# Side-chain swaps in a nanobody against a bacterial dienelactone hydrolase domain-containing protein

The surface this nanobody covers is a patch of helices and adjoining loops, where nonpolar side chains lie among charged ones. It belongs to a bacterial dienelactone hydrolase domain-containing protein, of which the sequence here may be a single domain.

Target: MSEGRKKRQDSLKAAYGTLYTEVSQLLREADPIRLIVIGAPDDEYDPEVSTILPRLREAKSPRDVQRIVHGEFAHWFGAEIAGPATDYVGVSEDIWKAWNKFHLSA

Starting nanobody: QVQLQESGGGLVQAGGSLRLSCAASGNTSSIKIYGWYRQAPGKEREFVAGITGVRTFYADSVKGRFTISRDNAKNTVYLQMNSLKPEDTAVYYCAAYDDDIRGFYWGQGTQVTVSS

The predicted pose of the binder on its target:
């Protein structure tokens, strides 16, 4: 983990509190590109959490979250590794629910 | 349909280095993740390192000492092992994860022995 990436993650954990850990857990459980099943550490998707969280304010629907989440994976890993957007439906619905709980209760 | 052949194992003193190679052949078009695993006598096989695209990831026990890399032109995956310890002694296996079948192809393994 690079120093700049660590600093960004720490800043986002401070700004987003439990939402950071919730989205990290949701991505780990969904394991959309199978990193966890092959043995990667539990926080391996945290770089993607860090790029997804600031974009969640753009979302007006679960489909917007799906576009954001799939788009970040496709950007970082390429379209072939990221797979189709349909692989991200379930995790994106869960992230949408977590986001609404966070920002509407603030 | 995918064959994996490891090389580069051997006997090395603690603190030393080794570089393992894994040549992949056959139809690798559905293989998106390559990895190294190891199995010490009496223990379960454990994850060591993986690579997908340019992203690399490591077991905590080897972070900072081992480096996985890939040469796409040679269709070969490497494991550079530095600062070796006796607890790194194991058979090291190259693996390719095929997301279509949700399963692994495995190499035959190469022995790494680290003496004190």
């Amino acid at each position: 983990m690079s120093e700049g990436r660590k600093k960004r993650q720490d800043s986002l954990k401070a700004a987003y509190g439990t939402l950071y850990t919730e989205v990290s857990q949701l991505l780990r459980e969904a394991d959309p590109i199978r990193l966890i099943v092959i043995g990667a550490p539990d926080d391996e998707y945290d770089p993607e959490v860090s790029t997804i969280l600031p974009r969640l304010r753009e979302a007006k629907s679960p489909r917007d979250v799906q576009r954001i989440v799939h788009g970040e994976f496709a950007h970082w890993f390429g379209a072939e590794i990221a797979g189709p957007a349909t692989d991200y439906v379930g995790v994106s619905e869960d992230i949408w629910k977590a986001w609404n709980k966070f920002h509407l209760s603030a | 349909q995918v064959q994996l052949q490891e090389s580069g194992g051997g006997l090395v003193q603690a603190g030393g280095s080794l570089r393992l190679s894994c040549a992949a052949s056959g139809n690798t078009s559905s293989i998106k993740i390559y990895g190294w695993y190891r199995q010490a006598p009496g223990k379960e096989r454990e994850f060591v390192a993986g690579i997908t695209g340019v992203r690399t990831f490591y077991a905590d026990s080897v972070k900072g000492r081992f480096t996985i890399s890939r040469d796409n032109a040679k269709n070969t995956v490497y494991l550079q092992m530095n600062s070796l310890k006796p607890e790194d002694t194991a058979v090291y296996y190259c693996a390719a994860y095929d997301d279509d079948i949700r399963g692994f192809y495995w190499g035959q393994g190469t022995q790494v022995t680290v003496s004190s």

Residues are numbered sequentially along each chain, not by an antibody scheme. Every structure and every effect on binding here is a computational judgment rather than a measurement. Each mutant is made from and compared with the incumbent, the best design so far.

## Mutant 1: R55V

Is R55V predicted to be better, worse or the same as the incumbent for binding the target?

Result: Worse. The binder's Arg55, in CDR2, forms salt bridges with target Glu44 and Glu48, hydrogen-bonds to the Glu44 backbone and rests against Phe77, though it also lies near the target's like-charged Arg5. Valine cannot supply those polar links, which may explain why the mutant has no reliable modelled pose.

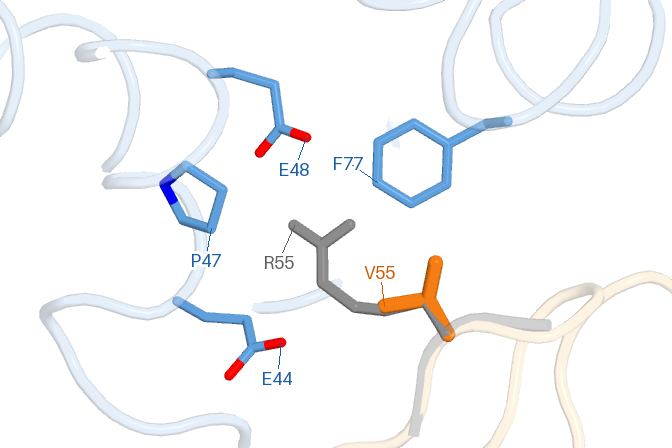
R55V laid onto the earlier pose, with the old side chain gray, the new one orange, and target Glu44, Pro47, Glu48 and Phe77 blue. The close-ups each come from a single predicted structure, whose polar contacts are dashed; some don't hold up in repeat predictions, and the text doesn't count them.

## Mutant 2: R55I

What is R55I expected to do to binding?

Result: Likely diminish it. Isoleucine offers more nonpolar surface than valine, but still no charge to pair with the target's two glutamates. The binder's placement is again uncertain.

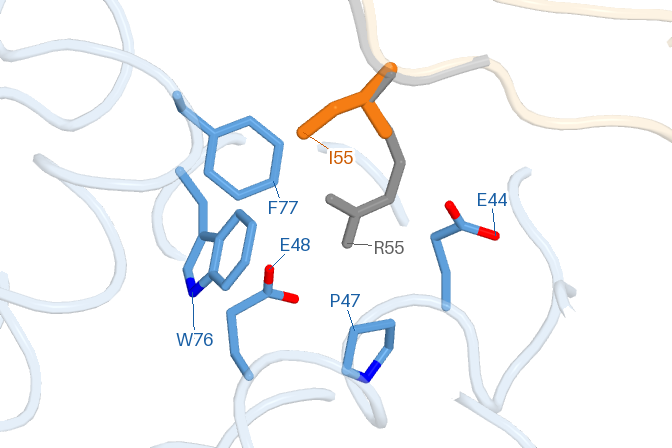
R55I overlaid on the earlier pose, beside target Glu44, Glu48, Trp76 and Phe77.

## Mutant 3: T52P

Which predicted bin does T52P fall into: stronger binder, weaker binder or no change?

Result: Weaker binder. Thr52, in the binder's CDR2, leans on target Phe77. With proline, no dependable pose emerges. Its ring restricts the backbone and removes an amide hydrogen, so it may distort the loop.

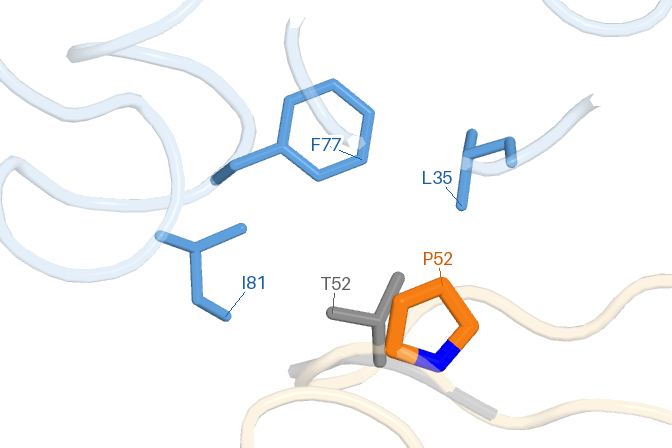
T52P set on the earlier pose, with target Leu35, Phe77 and Ile81.

## Mutant 4: T52L

Does T52L come out better, worse or the same in predicted binding?

Result: About the same, so the swap is not kept. Where threonine touches target Phe77, leucine reaches the target's Ile33, Leu35 and Ile81. These nonpolar neighbours suit it chemically, but accommodating its bulk may offset the benefit.

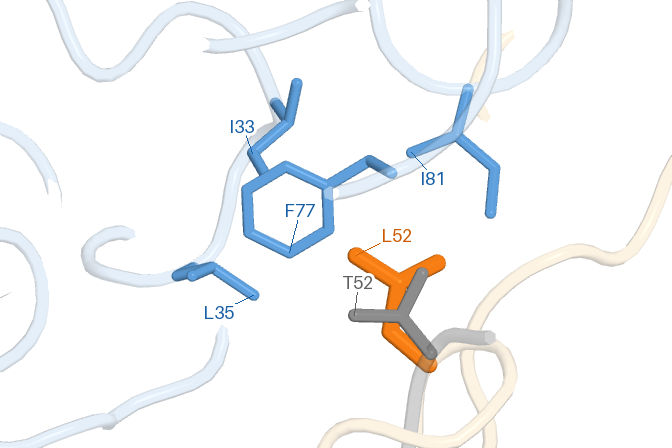
T52L among target Ile33, Leu35, Phe77 and Ile81.

## Mutant 5: K32R

How is K32R predicted to affect binding?

Result: It likely diminishes it. The binder's Lys32, in CDR1, lies against target Ile81, whereas the arginine mutant cannot be placed with confidence. Both residues are positive, so arginine's broader tip is a more plausible cause than its charge.

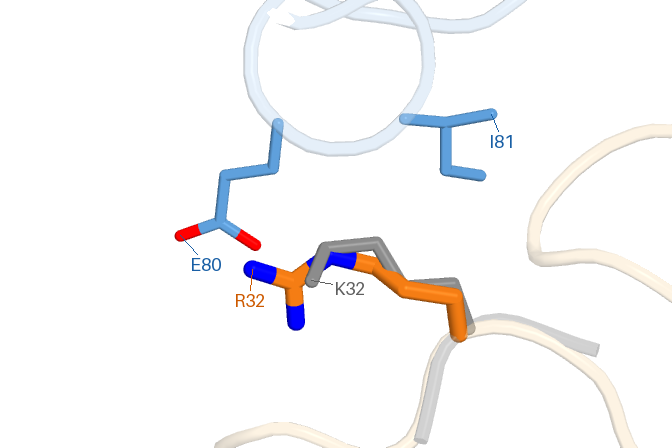
K32R beside target Glu80 and Ile81.

## Mutant 6: T52D

Is T52D computed to give a stronger binder, a weaker binder or no change?

Result: Weaker binder. Threonine's contact with target Phe77 gives way to an uncertain pose. Aspartate would bring a charge into nonpolar surroundings, probably shedding water without finding a partner in return.

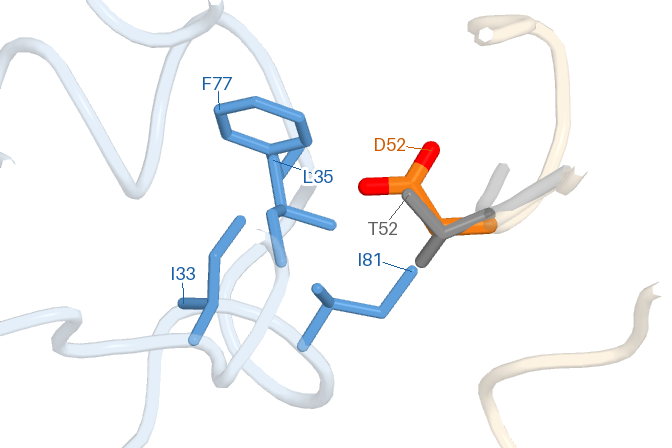
T52D laid onto the earlier pose, near target Ile33, Leu35, Phe77 and Ile81.

## Mutant 7: R55F

Is R55F expected to bind better than the incumbent, worse or the same?

Result: Far worse. An aromatic ring might in principle pair with target Phe77, but no trustworthy pose is found. Like valine and isoleucine, phenylalanine cannot replace the salt bridges to target Glu44 and Glu48, and its rigid bulk may add a further penalty.

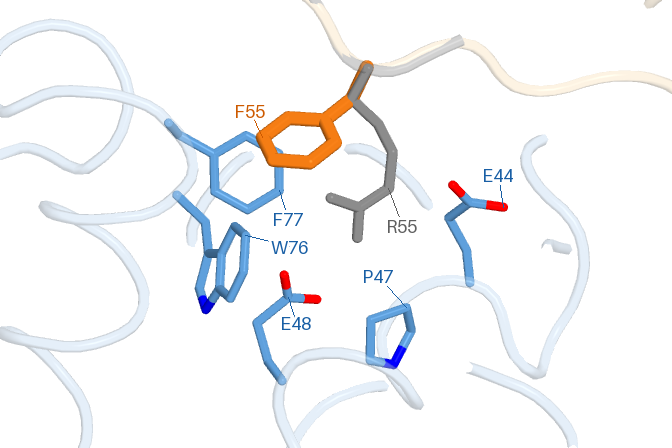
R55F overlaid on the earlier pose, with target Glu44, Glu48, Trp76 and Phe77.

## Mutant 8: T52V

What does the prediction say T52V does to binding?

Result: It likely enhances it, and this mutant becomes the incumbent. Valine trades threonine's contact with target Phe77 for Leu35 and Ile81, while the binder's framework Phe47 gains a contact with target Ile38. Valine keeps threonine's branched shape but has a methyl in place of the hydroxyl. Since leucine brings no gain, the site seems to reward compactness as well as nonpolar character.

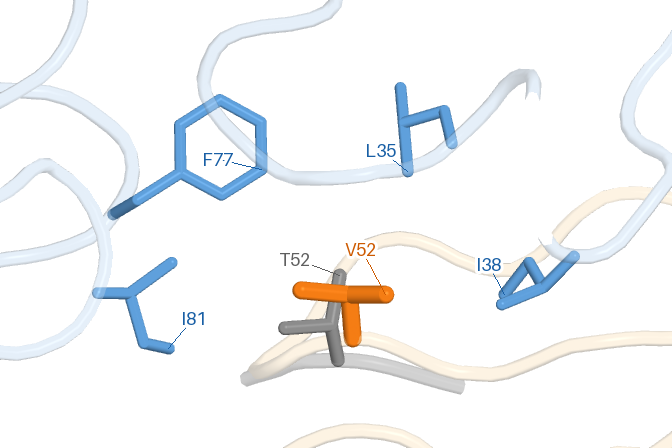
T52V with target Leu35, Ile38, Phe77 and Ile81.

## Mutant 9: V54G

Where does the prediction sort V54G: stronger binder, weaker binder or no change?

Result: Much weaker binder. Val54, in the binder's CDR2, only grazes target Trp76, yet the glycine mutant has no reliable pose. So slight a contact does not explain the loss. Glycine may loosen the loop that presents the neighbouring Arg55.

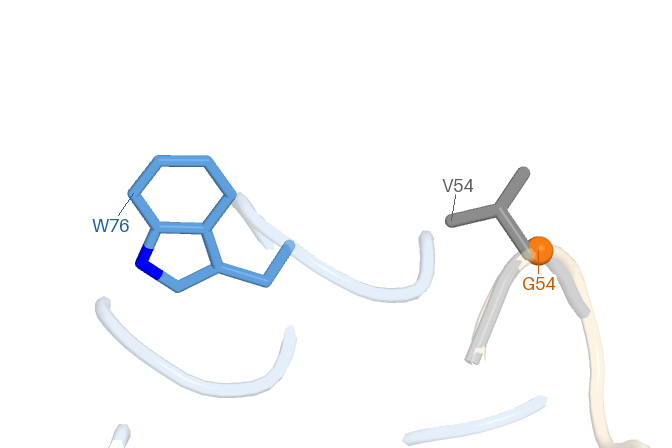
V54G set on the earlier pose, next to target Trp76.

## Mutant 10: K32H

Is predicted binding better, worse or the same with K32H?

Result: Better, so K32H joins T52V in the incumbent. Just before the swap, binder Lys32 touches target Glu80 and Ile81 and forms a salt bridge with Glu80. Histidine keeps both neighbours and makes a hydrogen bond to Glu80 instead, while binder Val52 loses touch with Ile81. The compact ring may fit here better than the long chains of lysine or arginine.

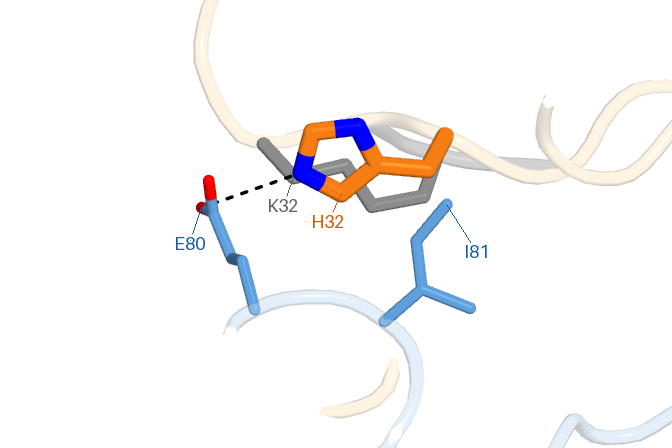
K32H alongside target Glu80 and Ile81.

## Mutant 11: Y58F

What is the expected effect of Y58F on binding?

Result: Likely nothing, and the incumbent stays. Tyr58, in the binder's CDR2, merely brushes target Pro41, and phenylalanine does the same. The tyrosine hydroxyl appears to contribute little.

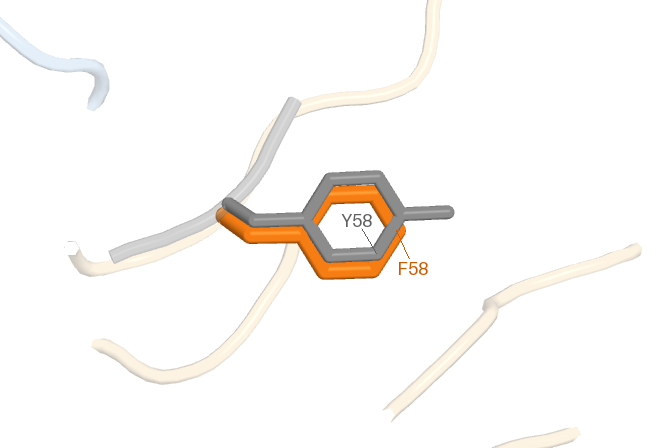
Y58F, with no target residue near enough to draw.

## Mutant 12: R55L

Does R55L rank as a stronger binder, a weaker binder or no change in the prediction?

Result: Weaker binder. Leucine retains the contact with target Phe77 but gives up both salt bridges and the backbone hydrogen bond. Binder Val52 shifts from target Leu35 to Ile81, and binder Phe57 loses target Ile38 and Ala40. A new salt bridge from binder Lys63 to target Glu44 apparently does not compensate.

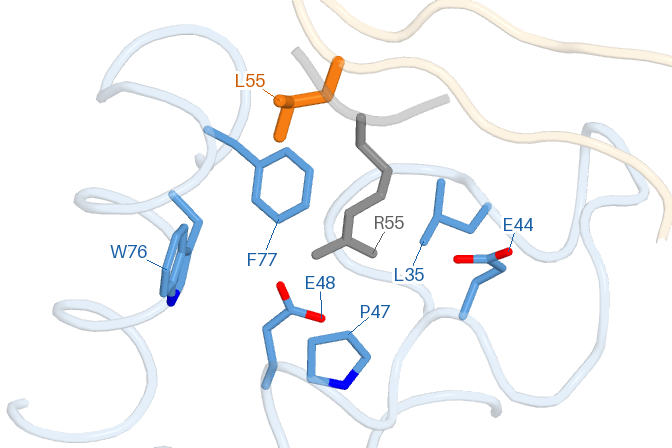
R55L with target Leu35, Glu44, Glu48 and Phe77.

## Mutant 13: G53A

Against the incumbent, is G53A modelled to bind better, worse or the same?

Result: Worse. At this position in the binder's CDR2, both glycine and alanine only skim target Ile81. The adjacent Val52, however, exchanges target Leu35 for Ile81, suggesting that the added methyl alters how the loop sits.

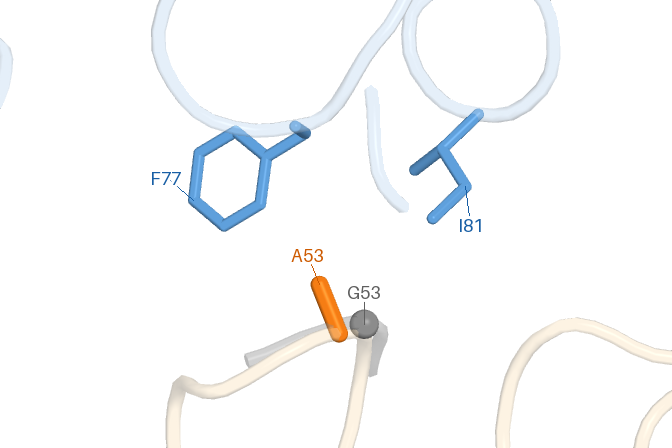
G53A near target Phe77 and Ile81.

## Mutant 14: Y34W

What is Y34W predicted to do to binding?

Result: Likely diminish it. Tyr34, in the binder's CDR1, lightly touches target Ile38, while tryptophan makes no consistent target contact. Binder His32 loses its hydrogen bond to target Glu80, binder Phe47 loses target Ile38, and binder Val52 moves from target Leu35 to Ile81. The larger ring may be displacing its neighbours.

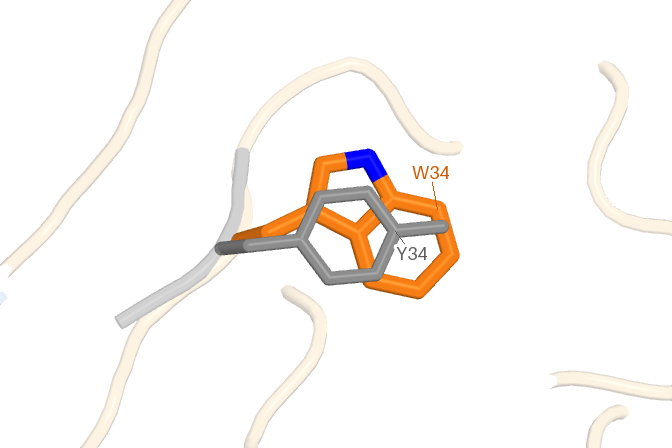
Y34W, with no target residue close enough to show.

## Mutant 15: Y97R

Which bin is expected for Y97R: stronger binder, weaker binder or no change?

Result: Much weaker binder. Tyr97, in the binder's CDR3, lies across target Arg34, Val37 and Ile38. The mutant yields no convincing pose. Arginine plausibly costs twice, removing a broad ring and bringing a positive charge close to Arg34.

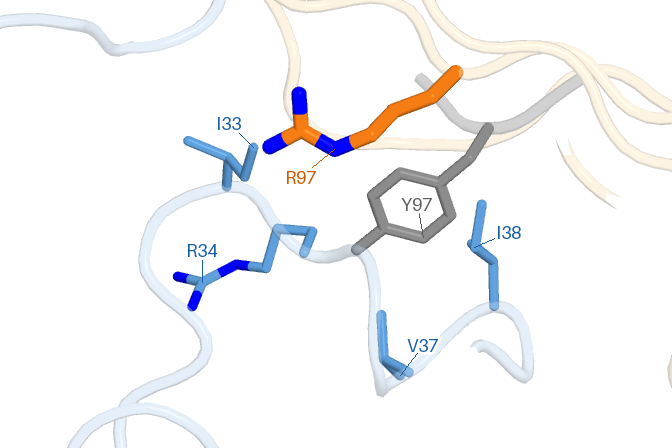
Y97R beside target Ile33, Arg34, Val37 and Ile38.

## Mutant 16: T28I

Is T28I better, worse or the same for computed binding?

Result: About the same, so it is not carried forward. Neither threonine nor isoleucine holds a steady target contact from this spot in the binder's CDR1, which probably explains why the change in polarity matters little.

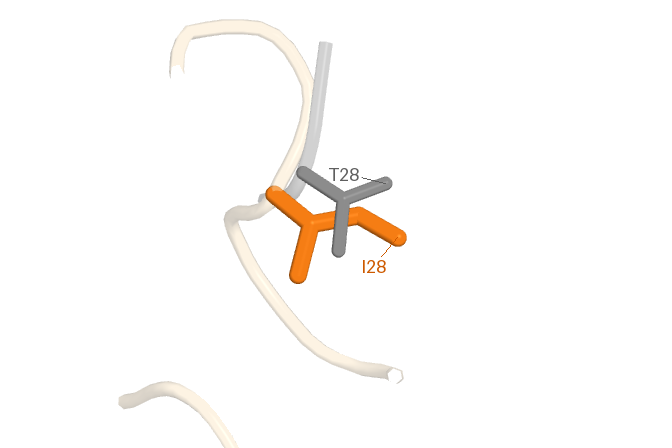
T28I, with no target residue within drawing range.

## Mutant 17: F57H

How is binding expected to respond to F57H?

Result: It likely weakens. Phe57, in the binder's CDR2, nestles against target Leu35, Ile38, Ala40 and Glu44. Histidine keeps only Leu35 and Glu44, adding a hydrogen bond to the latter. The salt bridge to Glu44 passes from binder Arg55 to Lys63, while binder Val52 and Tyr97 lose target Leu35 and Ile38, respectively. The new polar links seem a poor exchange for nonpolar packing.

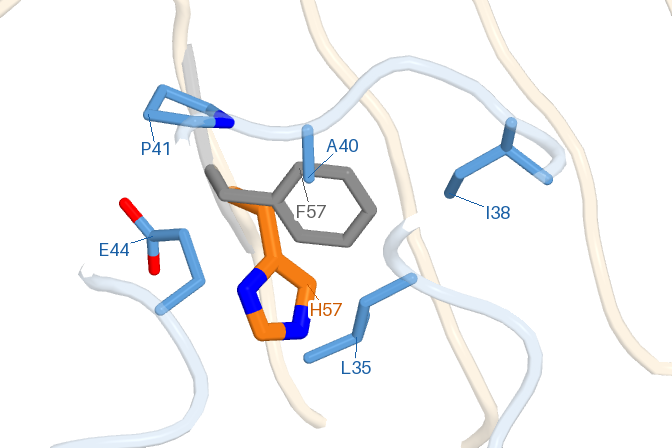
F57H among target Leu35, Ile38, Ala40, Pro41 and Glu44.

## Mutant 18: I33G

Is I33G predicted to give a stronger binder, a weaker binder or no change?

Result: Stronger binder, and the swap is kept. The binder's Ile33, in CDR1, touches target Arg34 and Ile38, whereas glycine scarcely reaches Ile38. Next door, binder His32 leaves target Glu80, settles against target Ile33, and hydrogen-bonds to that residue's backbone and to target Arg34. Removing a side chain may give the loop the room or flexibility to place the histidine more favorably.

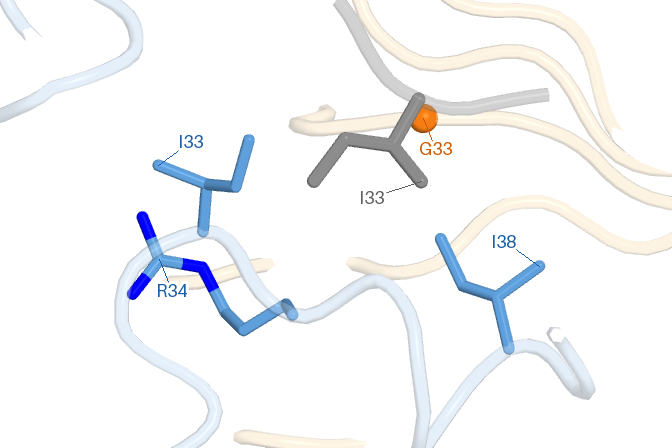
The binder's I33G swap, with target Ile33, Arg34 and Ile38.

## What does this target want from a binder?

The best design overall is K32H+I33G+T52V. It is predicted to bind far better than the starting nanobody, and its interface is modelled with confidence.

Final nanobody: QVQLQESGGGLVQAGGSLRLSCAASGNTSSIHGYGWYRQAPGKEREFVAGIVGVRTFYADSVKGRFTISRDNAKNTVYLQMNSLKPEDTAVYYCAAYDDDIRGFYWGQGTQVTVSS

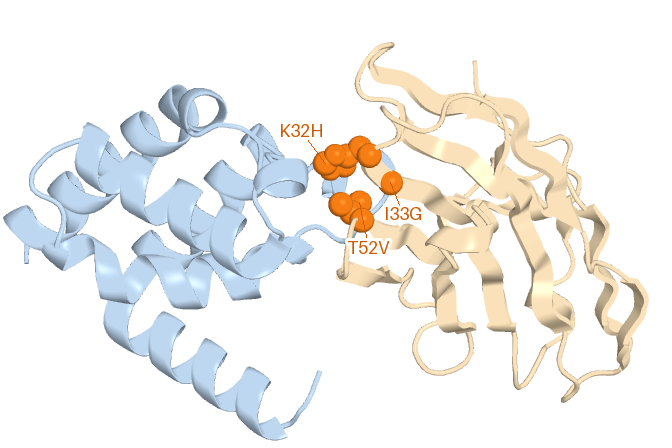
The whole final complex, with the target pale blue, the binder pale orange and the side chains that differ from the start as orange spheres.

The predictions favor aromatic cover for the target's nonpolar Leu35, Val37 and Ile38. The binder's Phe47, Phe57, Tyr97 and Phe104 all converge on Ile38, and its Tyr37 hydrogen-bonds to that residue's backbone. Matching charges flank this core: binder Arg55 pairs with target Glu44 and Glu48, and binder Asp99 with target Arg34. Of these binder positions, only 55, 57 and 97 are tested by swaps.

In the binder's loops, the predictions favor a compact, nonpolar valine at 52, histidine at 32 with glycine beside it at 33, and leaving Gly53 and Val54 in place despite their slight contacts. They disfavor nonpolar replacements for Arg55, proline or aspartate at 52, arginine at 32 or 97, histidine at 57 and tryptophan at 34.